The target was phosphinothricin acetyltransferase from Dyadobacter.

Target sequence: MNQENVTFRAMVPTDADDILDIINYYITHSTSYFSETLLDQGSISHLFNEQNVLPRYVALNGGEVVGFGYAYNFRPESTFSQTAKLTYWLKENYTRKGIGSELYNMLETELRVLKISSILVNISSENTASLNFHKAMGYNECGNFEKIGYKNGRYFDLVWLQKFLH

Starting nanobody, numbered sequentially along the chain: QVQLVESGGGLVQAGGSLRLSCAASGITSSILLMAWYRQDPGKQRALVARIFQDGSTDYDDSVKGRFTISRDNAKNTVHLQMNSLKPEDTAVYYCNAIFRKEAQAYWGQGTQVTVSS

Every structure, and every gain, loss or lack of change in binding, was a computational estimate rather than a measurement.

## Trial 1: R100S

Binder R100, in CDR3, formed a salt bridge with target E102 and hydrogen-bonded to the backbone of target Q3 and V6. The R100S substitution was predicted to compromise affinity. The variant could not be placed reliably, probably because serine lacks arginine's reach and charge. The starting design remained the current lead.

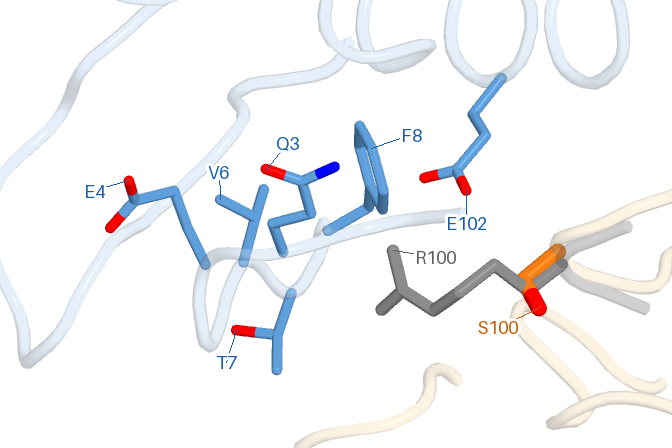
R100S near target Q3, V6 and E102, with the old side chain gray, the new one orange and target residues blue. Each close-up shows one of several predicted models, with close polar atoms joined by dashes; some don't hold up in repeat predictions, and the text doesn't count them.

## Trial 2: D58R, I98T, K101S

Binder I98 (CDR3) rested against target helix residues M106 and T109, while D58 (CDR2) and K101 (CDR3) grazed target A10 and E4, respectively. Together, the substitutions seemed to hurt modelled binding and were dropped. No dependable pose emerged. Threonine may have provided too little nonpolar surface, but no single change could be blamed.

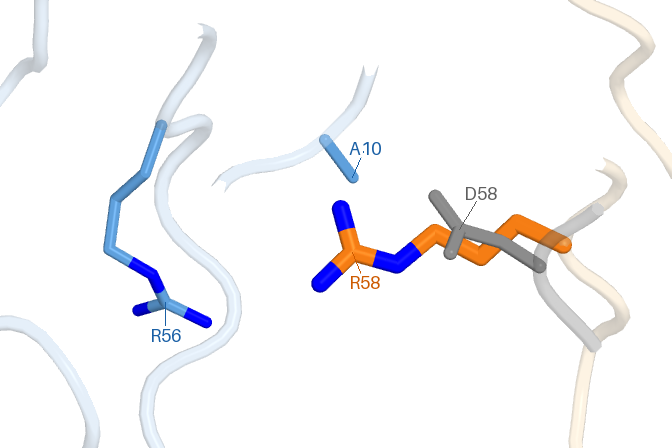
D58R with target A10 and R56.

## Trial 3: Q104R

Binder Q104, in CDR3, had no consistent contact with the target. The Q104R variant performed better than the current lead in the predictions and replaced it. Arginine made no lasting contact either, so the contacts did not explain the gain.

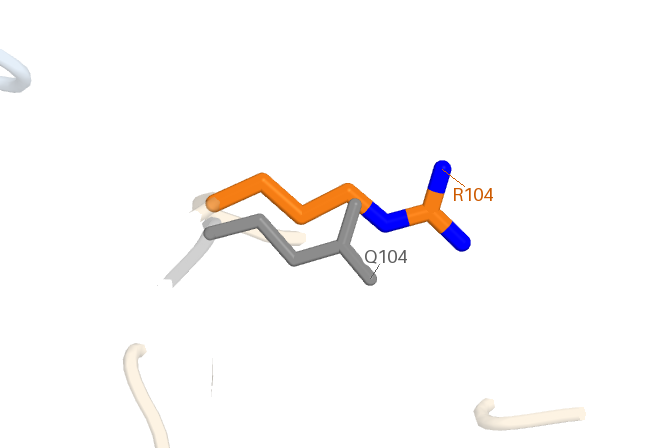
Q104R, with no target residue near enough to draw.

## Trial 4: R100N

Binder R100 still engaged target E102 and the V6 backbone. The R100N substitution sharply compromised predicted affinity and was discarded. The pose became uncertain. Asparagine can donate hydrogen bonds but, like serine, was probably too short to span these partners, and it cannot form a salt bridge.

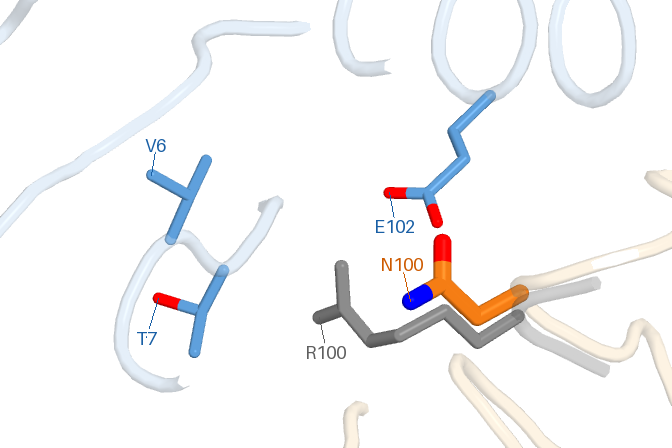
R100N laid onto the earlier pose, with target V6, T7 and E102.

## Trial 5: L32A

Binder L32, in CDR1, lay against target F8, E102 and M106. L32A seemed to help computed binding greatly and entered the current lead.

Alanine retained only M106. Binder R100 now touched target F8, and the backbones of binder R100 and A103 gained hydrogen bonds to target N105 and R112, respectively. Some contacts disappeared, including the hydrogen bond from binder R50 to target Y57. Leucine may have crowded the site, keeping CDR3 from settling against the helix.

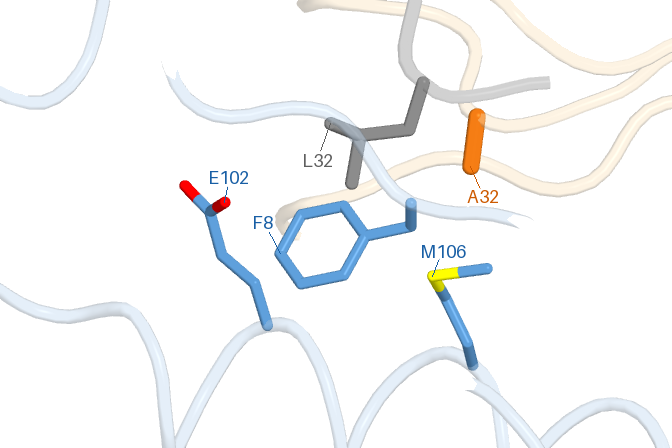
L32A with target F8, E102 and M106.

## Trial 6: F99L

Binder F99, in CDR3, only brushed target N105 and M106. The F99L variant performed far worse than the current lead in the modelling and was set aside. Leucine skimmed N105, and both newly gained backbone hydrogen bonds vanished, despite added contacts elsewhere. Position 99 may have influenced the loop's shape more than its direct contacts suggested.

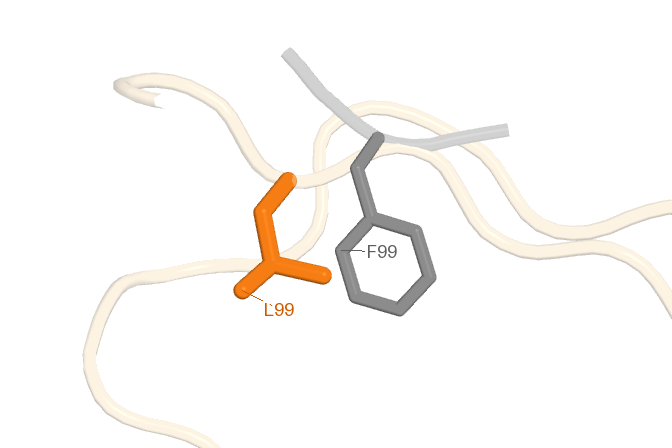
F99L, with no target residue close enough to show.

## Trial 7: A103V

The backbone of binder A103, in CDR3, hydrogen-bonded to target R112. The A103V substitution left predicted affinity about the same, and the current lead kept alanine. Valine lost that bond but nestled against target N105 and E108, apparently an even trade.

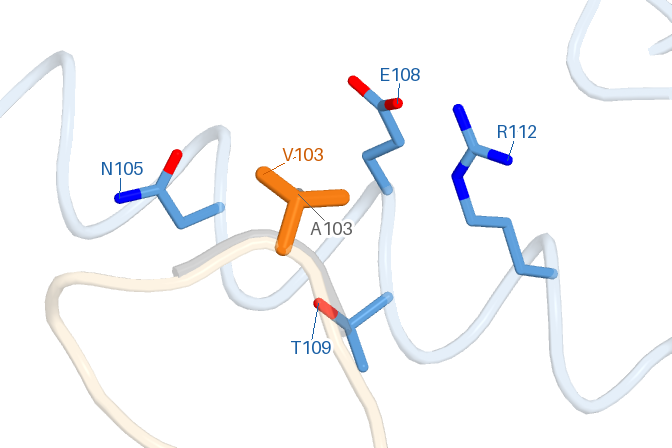
A103V with target N105, E108, T109 and R112.

## Trial 8: D54S

Binder D54, in CDR2, lightly touched target strand residues T7, R9 and L60. D54S seemed to hurt computed binding severely and was not kept. No reliable pose was found. The negative charge near R9 may have mattered, or aspartate may have supported the CDR2 turn.

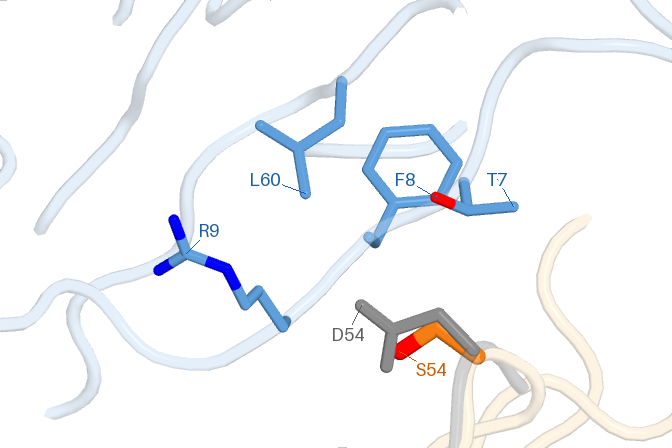
D54S overlaid on the earlier pose, with target T7, R9 and L60.

## Trial 9: R100Q

Binder R100 now contacted target V6, F8, E102 and N105. The R100Q variant was predicted to perform worse than the current lead, so arginine stayed.

Glutamine kept the V6 and F8 contacts and reached M106, but offered target E102 a hydrogen bond in place of a salt bridge. The pose shifted, and CDR3 lost backbone hydrogen bonds to target N105, T109 and R112. With serine and asparagine, this suggested that both length and positive charge mattered.

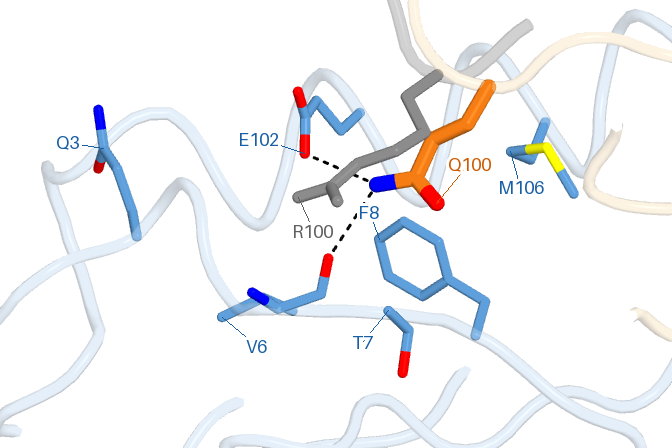
R100Q with target V6, F8, E102 and M106.

## Trial 10: A32L, I98W, E102N

Binder A32 touched target M106, binder I98 covered M106 and T109, and the binder's own E102, in CDR3, grazed target N105 and T109. The combination heavily compromised predicted affinity and was dropped. The pose could not be trusted. Restoring leucine reversed an earlier gain and tryptophan may have added crowding, though the effects were not separated.

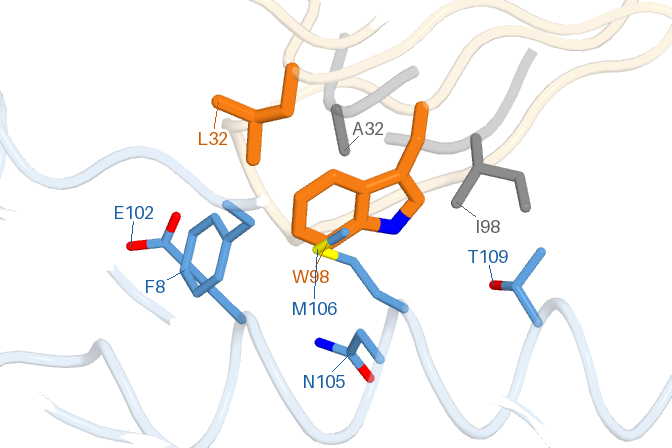
I98W and A32L with target F8, M106 and T109.

## Trial 11: N96M

Binder N96, at the base of CDR3, made no persistent target contact. N96M seemed to help modelled binding and joined the current lead. Methionine also stayed clear of the target, but binder D54 gained a salt bridge with target R9. Any benefit was presumably indirect, perhaps through packing within the nanobody.

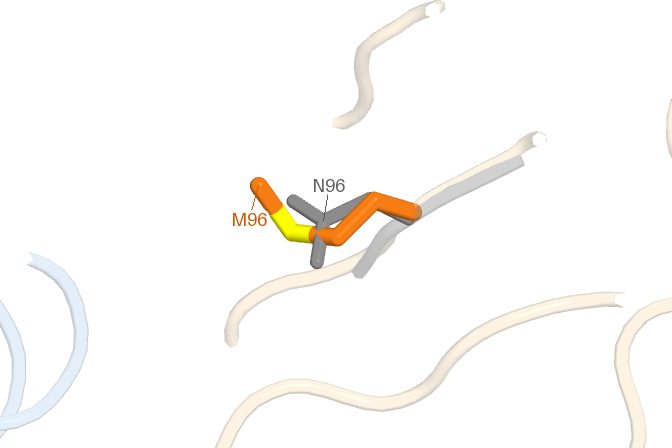
N96M, with no target residue within drawing range.

## Trial 12: A32G, R50Y, F52W

Binder A32 met target M106. In CDR2, R50 formed a salt bridge with target E110, and F52 lay across target R9, A10 and Y57. In the predictions, this variant performed far worse than the current lead and was discarded. Its placement was unreliable. The missing charge, a bulkier ring or a more flexible CDR1 could each have contributed.

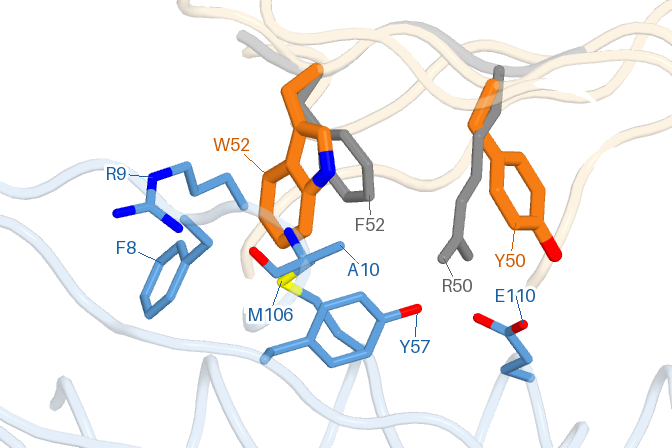
F52W and R50Y superimposed on the earlier pose, with target R9, A10, Y57 and E110.

## Trial 13: A103H

Binder A103 touched target N105 and bonded through its backbone to target R112. The A103H substitution was predicted to compromise affinity severely and was not adopted.

Histidine hydrogen-bonded to N105, but the backbone bonds of binder R100, A103 and R104 were lost, and binder D61 approached the similarly charged target E50. Since valine had been tolerated, the larger ring probably displaced the loop.

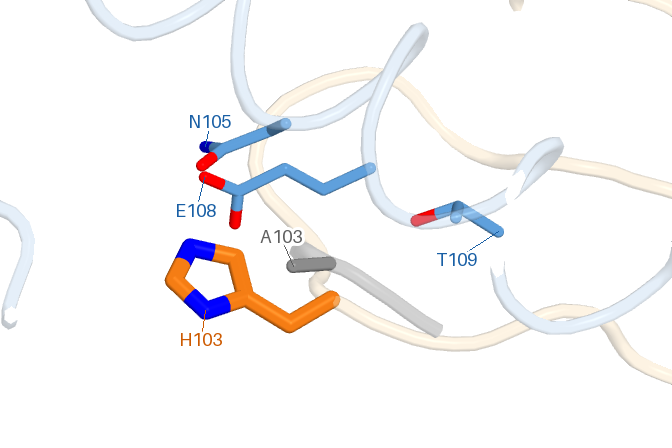
A103H with target N105, E108 and T109.

## Trial 14: T28L, F99S, A103V

Binder T28 (CDR1) and F99 had no stable target contacts in the current lead, while A103 engaged target N105 and R112. The combination seemed to help computed binding, and all three substitutions were carried forward.

L28 stayed off the target, S99 brushed target N105 and M106, and V103 sat against target N105, E108 and T109. Binder L33 gained contact with target Y57, and the K101 backbone bonded to target N105. Valine alone had been neutral earlier, so no individual substitution could be credited. Serine's presence did suggest that position 99 needed no aromatic ring here, despite the F99L result.

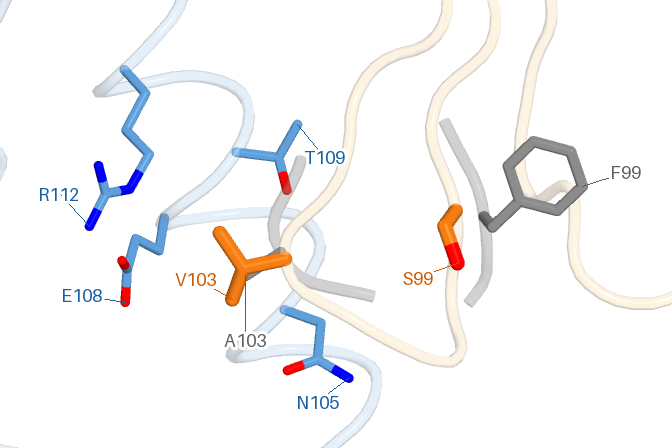
A103V and F99S with target N105, E108, T109 and R112.

## Trial 15: F52M

Binder F52 covered target R9, A10 and Y57. The F52M variant performed worse than the current lead in the modelling, so phenylalanine stayed. Methionine kept R9 and Y57 but lost A10. A flat, rigid ring probably suited this strand surface better than a flexible chain.

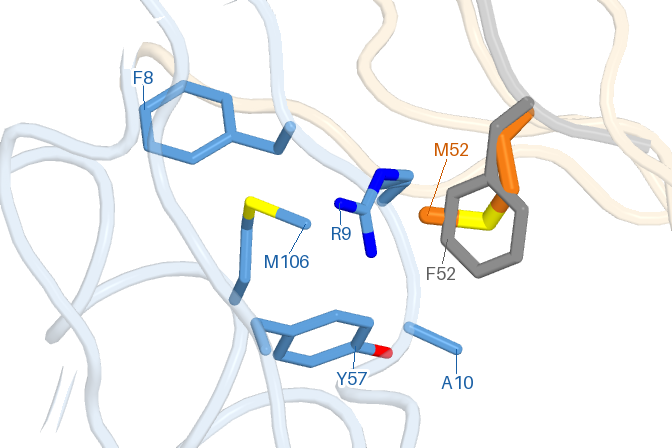
F52M with target R9, A10 and Y57.

## Trial 16: V103G

Binder V103 lay against target N105, E108 and T109. The V103G substitution greatly compromised predicted affinity and was dropped.

Glycine made only a backbone hydrogen bond to T109, and binder K101 lost its salt bridge with target E102. Removing the side chain probably sacrificed packing and loosened the loop.

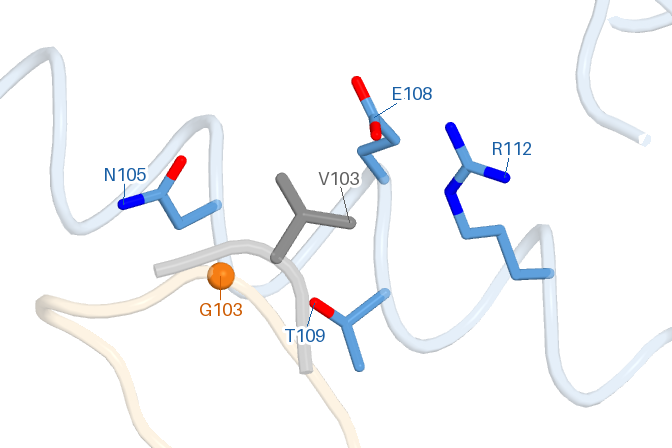
V103G with target N105, E108, T109 and R112.

## The final design and the target's preferences

The best design came from trial 14 and carried T28L, L32A, N96M, F99S, A103V and Q104R. It had a confidently modelled interface and was predicted to bind far better than the starting nanobody.

Final sequence: QVQLVESGGGLVQAGGSLRLSCAASGILSSIALMAWYRQDPGKQRALVARIFQDGSTDYDDSVKGRFTISRDNAKNTVHLQMNSLKPEDTAVYYCMAISRKEVRAYWGQGTQVTVSS

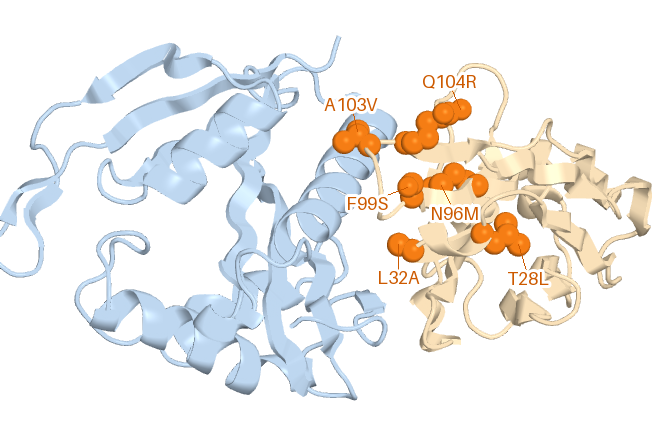
The final complex, with the target pale blue, the binder pale orange and side chains differing from the start shown as orange spheres.

The predictions favored long, positive side chains facing the target's glutamates, above all binder R100 at target E102, accompanied by K101 there and R50 at E110. Along the target helix, they favored compact nonpolar residues: alanine at binder 32 and alanine or valine at 103. Binder I98 covered target M106 and T109, framework Y37 and W107 met target V113, and the CDR3 backbone bonded to target N105 and T109. On the target strands, the preferred residues were aromatic F52 and acidic D54 near target R9. Binder M96 and R104 also helped, for less clear reasons.

The predictions argued against shorter neutral residues at binder 100, leucine at 32 or 99, serine at 54, methionine at 52, and either histidine or glycine at 103.